# Side-chain swaps in a minibinder against a carboxymuconolactone decarboxylase-like protein

The target is a bacterial carboxymuconolactone decarboxylase-like domain-containing protein, modelled with this sequence: MQENLKTPRIPLLSADEIAKIGAEAGIPPELQDRNIFRVLFQSPRVAKALQGLLYAQLFGSAFDGRLRELVIMRIGWQTNCEYEWVQHWYTALKAFGCTEQDLLEVRNWQASTHLGAAEKAVLAATDEVISTGTISDETWARCEQYLEGTEARLELVFAIATWQAVSLMLRSLKVPVEADTPSWPPDGRSPQDFAGGVGR

The starting design is a three-helix minibinder of 78 residues: GWEEVLDAVIDRFVESIKEFAEVSGEEELFPKATKLIKKQAKEFRKEVSKGDYSQEEIDELTELFIKSLRRLFAGMFS

Predicted starting complex, target first:
Amino acid sequence: MQENLKTPRIPLLSADEIAKIGAEAGIPPELQDRNIFRVLFQSPRVAKALQGLLYAQLFGSAFDGRLRELVIMRIGWQTNCEYEWVQHWYTALKAFGCTEQDLLEVRNWQASTHLGAAEKAVLAATDEVISTGTISDETWARCEQYLEGTEARLELVFAIATWQAVSLMLRSLKVPVEADTPSWPPDGRSPQDFAGGVGR
Amino acid sequence: GWEEVLDAVIDRFVESIKEFAEVSGEEELFPKATKLIKKQAKEFRKEVSKGDYSQEEIDELTELFIKSLRRLFAGMFS
């Protein structure tokens, strides 16, 4: 019995509707078939501001891109946000220097012998923000050991906050993953399925 | 052939990134974003050129690669 996870609470814009808004808002035609845009750009000024914030972090950040992608992937996993996990799976591997092993071990980073201390520090910070709304002094001190300078440290917090907000919006609005995109790469197992262990 | 198809897709992505950077006021980030797309295309061309692929296999690989570029592109903006 398949869950009805593909019915968004805000209906997707039609192709004609998103193309019209895209021309005004500057959404590239190549992105107009992405369900996140077909939902969020029904509030175009707010959605455009959000996109600008995401773009600045993805390409303008002092915070290491590989570590940022691990943070994003951990948020997607911990919040059970398939959309965020799927979209950043490819971005992390292709653009920001993650390996498949990096990403697989984000699912249970505490047990990883592959992920190093820097990775575990930022993932601990991520989990703490999700669970408590803040970062403990101990975890912050560990992040400072591996993040040099005010901008990188601040941008860790920006990334956690921003992609948590993205995850909340996607989950709350039930934005479906596009049909042509594999579910929960690489093996289709969700956070709820993970209790039985993850095979290679 | 496949090279012309790929070049056309890459050119369109580059133009789309340029248009987005101009609208968002983040023009200084445009070269970095386009470099990532072009790097992926360069690695794909290298792989296809080195391999012992039939023309049919090259066409299939190119189609899959273009699909993967669309996913990468979406991730760059979400």

The site is mostly helical. Binder helix 1 lies along target G26, P28 and E30, while helix 2 crosses the target's aromatic Y55 and F59 and reaches its K94. Helix 3 meets target L31, R34, Y90 and T91, and the binder's last residue hydrogen-bonds through its backbone to target H88 and W163.

All structures here, and every rise, fall or absence of change in binding, are computed rather than measured. Each mutant is made from the best design so far, the incumbent, and compared with it. Swaps always refer to binder residues.

## 1. F13->R

With F13->R in helix 1, computed binding goes down. The phenylalanine rests against target E30. Although arginine could in principle pair with that glutamate, the mutant has no reliably predicted complex, so the value of the ring's packing remains an inference.

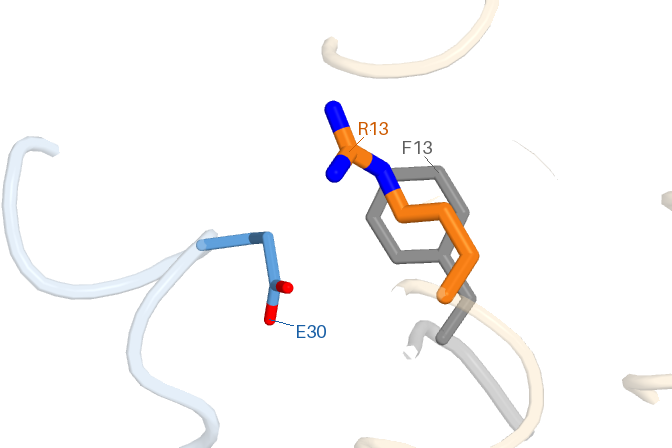
F13->R beside target E30, with the old side chain in gray, the new one in orange and the target in blue. Here and below, any dashes link polar atoms that lie close in one sampled model; the description keeps to bonds found in a majority of the models.

## 2. E26->N

The helix 2 swap E26->N sends computed binding up, and the mutant becomes the incumbent. Both side chains lie against target Y55, so that contact does not explain the gain. A shorter, uncharged amide may be easier to accommodate beside the ring than a carboxylate.

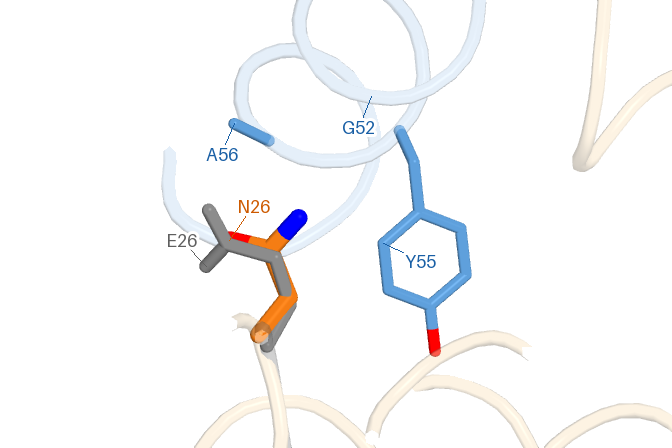
E26->N with target G52, Y55 and A56.

## 3. P31->V and L36->F

Combining P31->V and L36->F in helix 2 takes computed binding sharply down. Binder P31 has no persistent target contact, whereas L36 sits against target F59, A95 and F96. A rigid ring might crowd that patch, but the mutant cannot be placed with confidence and neither swap is tested alone.

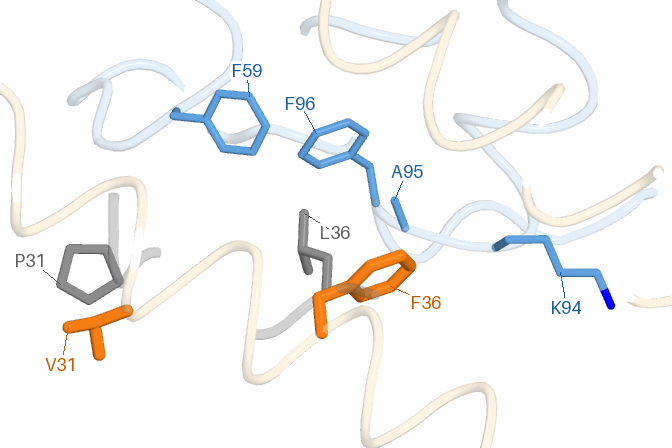
L36->F and P31->V with target F59, K94, A95 and F96.

## 4. R70->K and G75->Y

When helix 3 carries R70->K and G75->Y, computed binding goes far down. In the incumbent, R70 leans on target E30 and G75 grazes target L58, Q87, H88 and T91. Lysine preserves the charge, while tyrosine adds bulk where there may be little room. Without a dependable mutant structure, crowding is only a possibility.

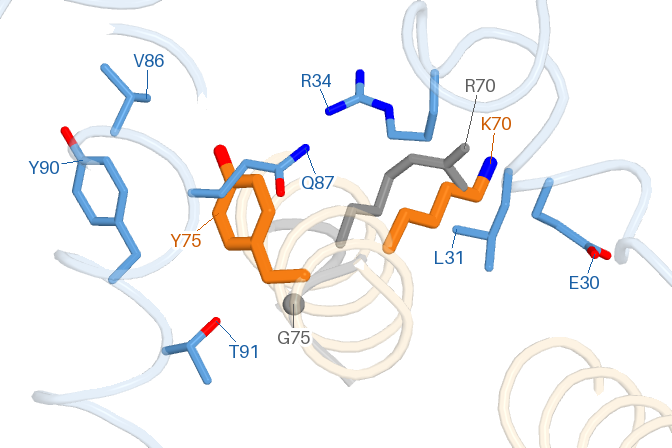
G75->Y and R70->K among target residues including E30, R34, Q87 and T91.

## 5. L29->F and L72->Q

The pair L29->F and L72->Q brings computed binding down. Binder L29, in helix 2, contacts target Y55, A56, F59 and G60, and binder L72, in helix 3, contacts target T91 and K94. Either a larger ring or a polar amide could disturb this packing, but the mutant's placement is too uncertain to tell.

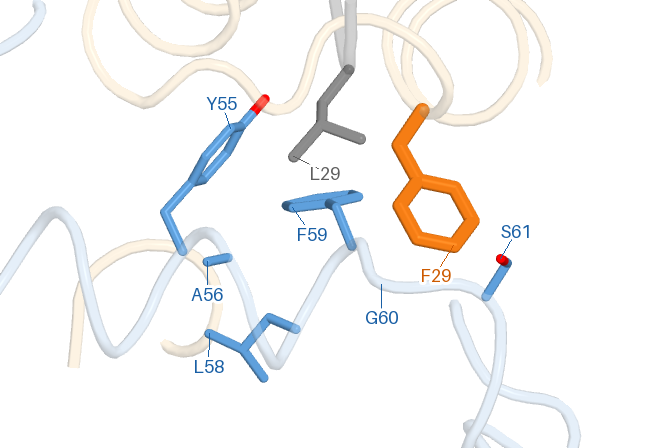
L29->F near target Y55, A56, F59 and G60.

## 6. L29->V and F73->D

With L29->V and F73->D, computed binding goes down steeply, and no trustworthy complex emerges. Valine has less reach than leucine toward target Y55 and F59. In helix 3, aspartate replaces a ring lying on target P28, E30 and L31, which could put like charges together. Either swap may contribute.

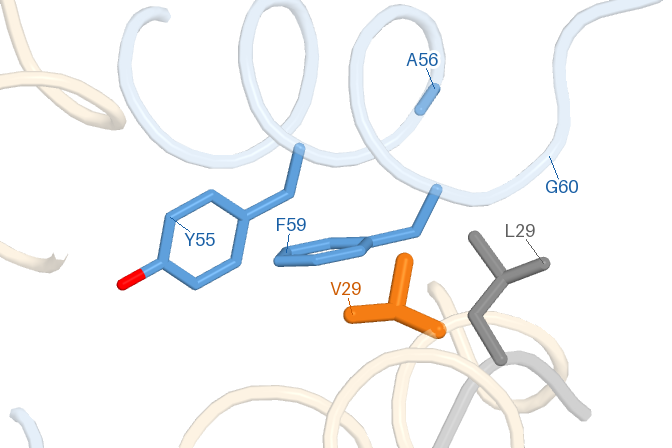
L29->V with target Y55, A56, F59 and G60.

## 7. L36->F and R71->M

Together, L36->F and R71->M move computed binding down. The new F36 keeps target F59 and F96 but loses A95, while M71 in helix 3 touches target Y90 as arginine does. Helix 2 also loses contacts from its N26 to target Y55 and its L29 to target G60, along with the hydrogen bond from its K32 to the target F59 backbone. That helix may shift, though the cause is not isolated.

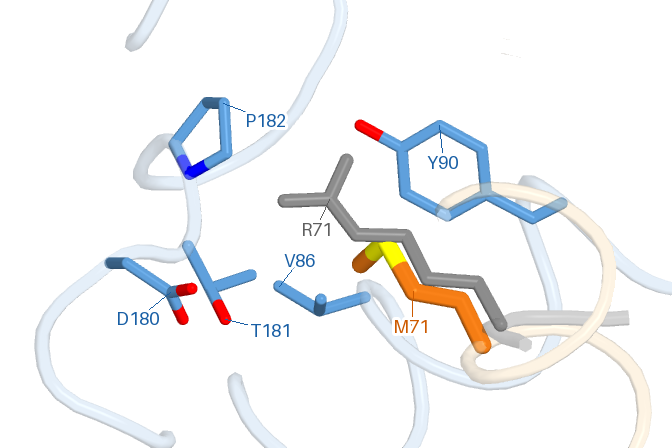
R71->M with target V86, Y90, D180, T181 and P182.

## 8. Q40->E

After Q40->E in helix 2, computed binding goes down. Glutamine hydrogen-bonds to the backbone of target K94, whereas glutamate forms a salt bridge with that lysine. Binder K32 also loses its bond to the target F59 backbone. The charge pair apparently does not make up for the amide, which can donate a hydrogen bond as a carboxylate cannot.

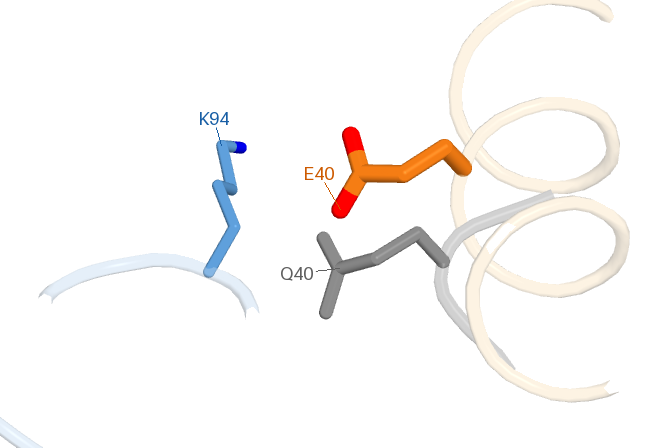
Q40->E beside target K94.

## 9. A33->T

A33->T, in helix 2, drives computed binding far up and joins N26 in the incumbent. Threonine keeps alanine's packing against target Y55 and F59 and adds a hydrogen bond to Y55. Elsewhere, binder E19 and V23 gain contact with target G26, and the binder M76 backbone bonds to target T91. A small hydroxyl-bearing side chain seems well matched to tyrosine, which offers both a ring and a polar group.

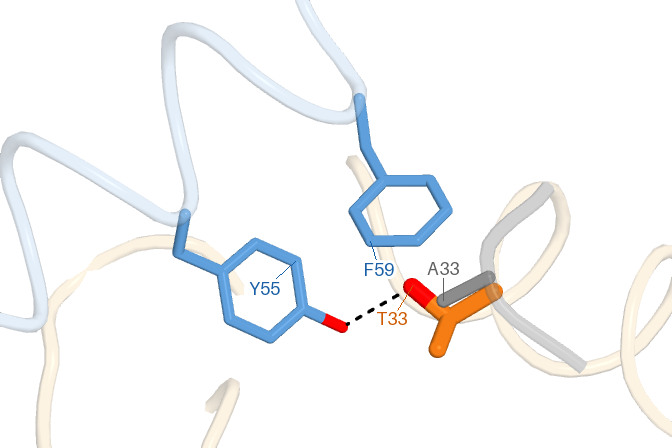
A33->T with target Y55 and F59.

## 10. N26->W

With N26->W, computed binding goes down. In this incumbent, asparagine bonds to the backbone of target G52 and lies against Y55 and A56. Tryptophan preserves those contacts and adds packing on G52, but binder S16 and E19 lose target P28 and G26, and the binder L72 backbone loses its bond to target T91. Fitting the large ring may unsettle the rest of the interface.

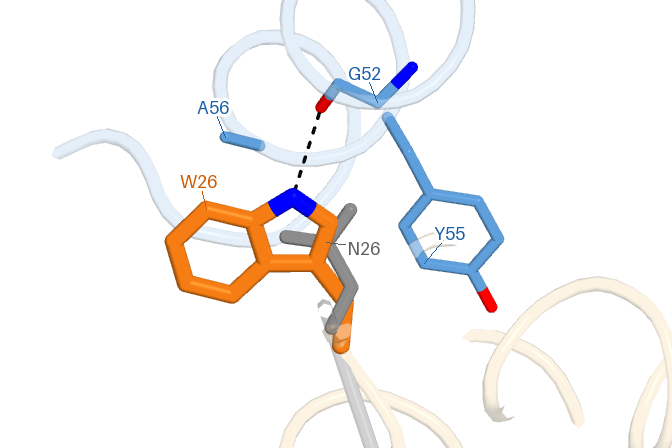
N26->W with target G52, Y55 and A56.

## 11. T33->V

T33->V takes computed binding a long way down. Valine has nearly the shape of threonine and still sits against target Y55 and F59, but a methyl replaces the hydroxyl and the hydrogen bond to Y55 disappears. This close comparison suggests that threonine's advantage lies in its hydroxyl more than its size.

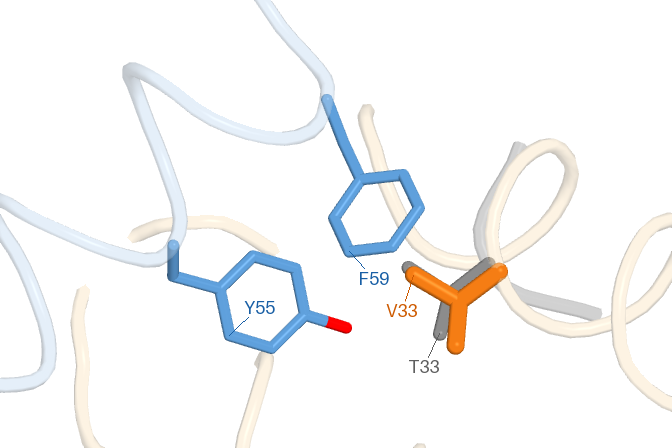
T33->V beside target Y55 and F59.

## 12. E19->K and A74->G

For E19->K with A74->G, computed binding goes up, and both swaps pass into the incumbent. In helix 1, lysine retains the contact with target G26 and adds a hydrogen bond to the target A23 backbone, plausibly because its amine is a donor. In helix 3, glycine gives up alanine's packing on target R34 and only brushes L31 and R34. Binder S78 also gains target I36. The benefit cannot be assigned to either swap alone.

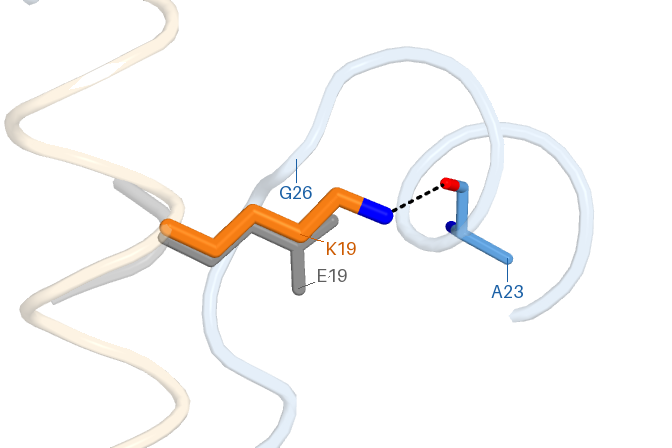
E19->K with target A23 and G26.

## 13. I17->V and F73->D

Introducing I17->V and F73->D sends computed binding sharply down. Binder I17, in helix 1, only skims target P28 and Y55, and valine skims just Y55. Binder F73 now lightly touches target L31 and F59, whereas aspartate presses against L31. Binder R12 and R70 gain salt bridges to target E30 and D33, but binder K19 loses its contacts. A charge against leucine is a plausible cost, though it is not tested alone.

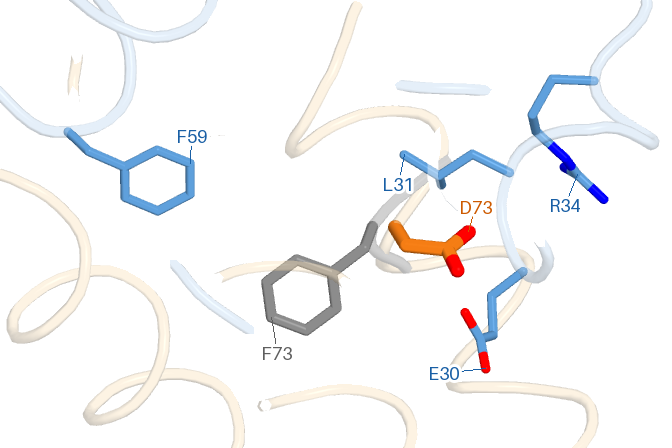
F73->D with target E30, L31, R34 and F59.

## 14. M76->V

The helix 3 swap M76->V brings computed binding down. Methionine reaches target L58, F59, T91 and F96, and its backbone bonds to T91. Valine loses F96 and that bond, while binder S78 loses target I36 and Y83. The long, flexible side chain probably fills this hydrophobic patch better than a short, branched one.

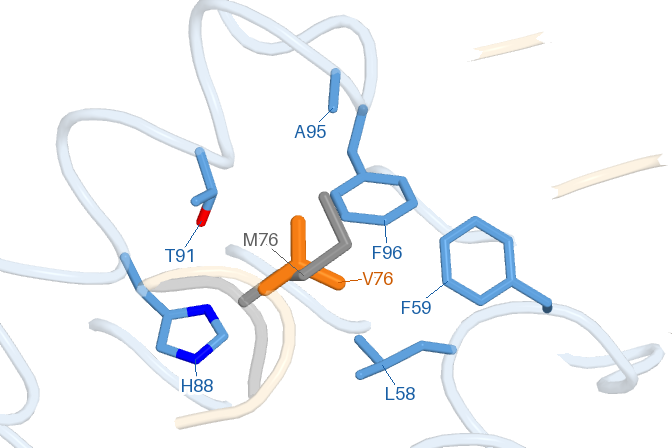
M76->V among target residues including L58, F59, T91 and F96.

## 15. F13->Y and T33->V

When F13->Y accompanies T33->V, computed binding goes far down. Tyrosine meets target E30 as phenylalanine does, while valine again lacks the hydrogen bond to target Y55. Binder K19 also lets go of target A23 and G26. Since T33->V alone causes a large fall, it could account for this one, leaving the effect of F13->Y unresolved.

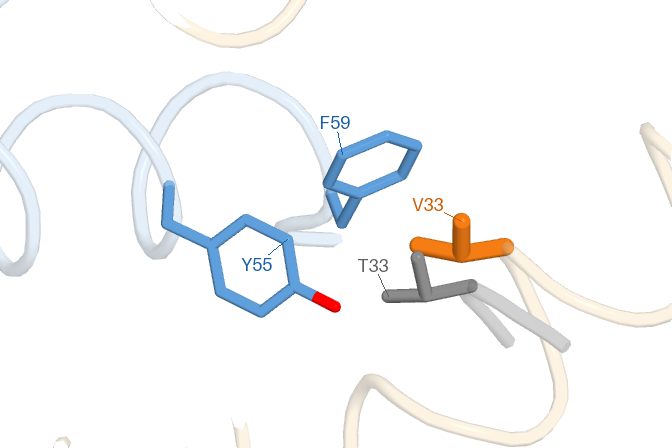
T33->V with target Y55 and F59.

## 16. I17->V and L72->I

With I17->V and L72->I, computed binding stays about level and the incumbent is retained. Valine keeps the glancing contacts with target P28 and Y55. Binder I72 holds target Y90 and K94 and keeps its backbone bond to T91, but loses the packing against that threonine. Binder S68 gains a hydrogen bond to target Y90. These conservative hydrophobic swaps appear tolerable, at least together.

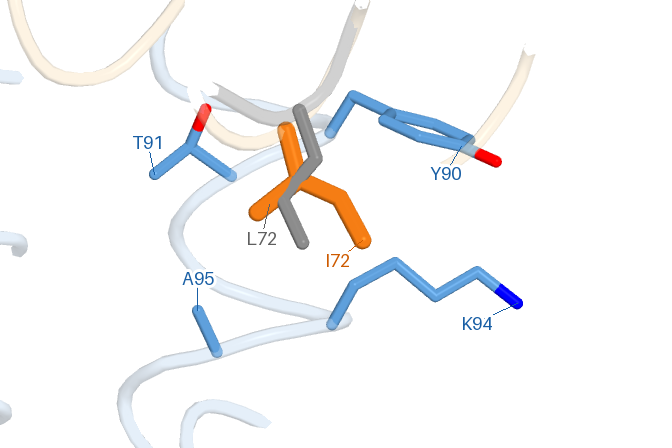
L72->I with target Y90, T91, K94 and A95.

## 17. G75->K

G75->K moves computed binding down. The glycine backbone hydrogen-bonds to target H88. Lysine instead bonds to target Q87 and lies against Q87 and Y90, with its positive charge close to target R34. Repulsion and the lost backbone bond may outweigh the added contacts, and the earlier tyrosine mutant is also consistent with a position that suits little bulk.

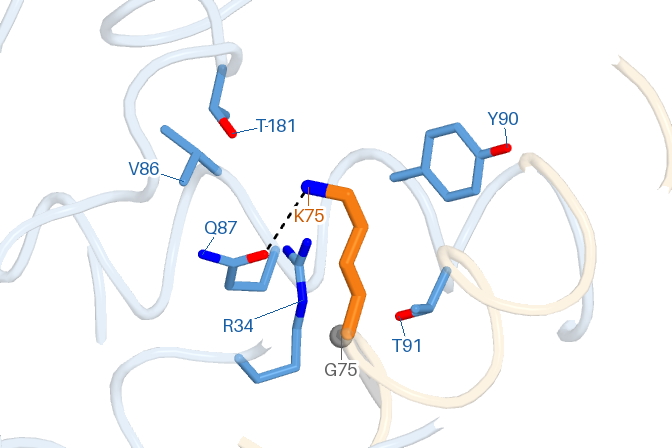
G75->K near target R34, Q87, Y90 and T91.

## 18. T33->A

On restoring alanine with T33->A, computed binding goes down. Contact with target Y55 and F59 survives, but the side-chain hydrogen bond to Y55 does not, and binder K19 loses target A23 and G26. A new bond from the binder I17 backbone to target Y55 apparently fails to compensate. As with valine, the missing hydroxyl is the likely cause.

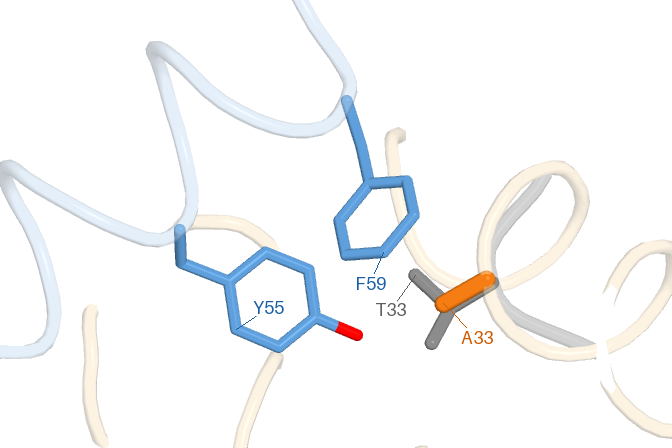
T33->A beside target Y55 and F59.

## The final design and what the predictions favor

The best design overall is mutant 12, which carries E19->K, E26->N, A33->T and A74->G. Its computed binding is far above that of the start, and its interface is confidently predicted.

Its sequence is: GWEEVLDAVIDRFVESIKKFAEVSGNEELFPKTTKLIKKQAKEFRKEVSKGDYSQEEIDELTELFIKSLRRLFGGMFS

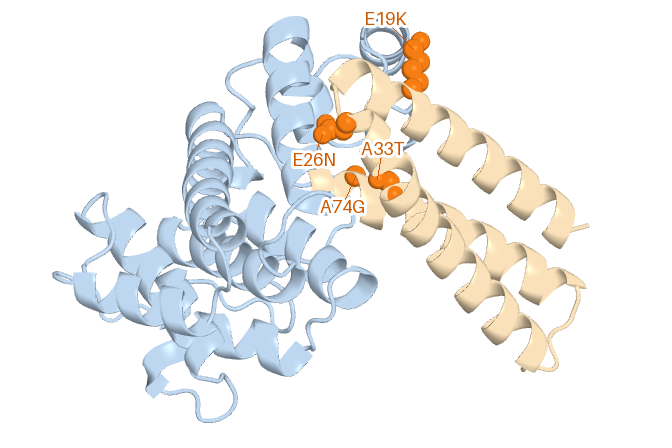
The whole final complex, with the target in pale blue, the binder in pale orange and the side chains that differ from the start as orange spheres.

The clearest preferences lie where helix 2 crosses target Y55 and F59. At binder position 33 the predictions favor threonine, which touches both rings and hydrogen-bonds to the tyrosine, over alanine or valine. They favor neutral amides at binder positions 26 and 40, where asparagine and glutamine bond to the backbones of target G52 and K94. Leucines at 29 and 36 complete this face, although their replacements are tested only in pairs.

On helix 3, the predictions favor a long hydrophobic methionine at 76 and glycine at 75, and they appear to accept leucine or isoleucine at 72. On helix 1, phenylalanine is preferred to arginine at 13. Lysine at 19, reaching the target A23 backbone, is favored jointly with glycine at 74.

The predictions argue against glutamate at binder position 40, lysine at 75 and tryptophan at 26 and, less directly, against aspartate at 73 and added bulk at 36 or 75. An extra salt bridge or more local packing does not by itself raise computed binding. This target appears to favor side chains that fit its hydrophobic patches while preserving hydrogen bonds to its backbone and to Y55.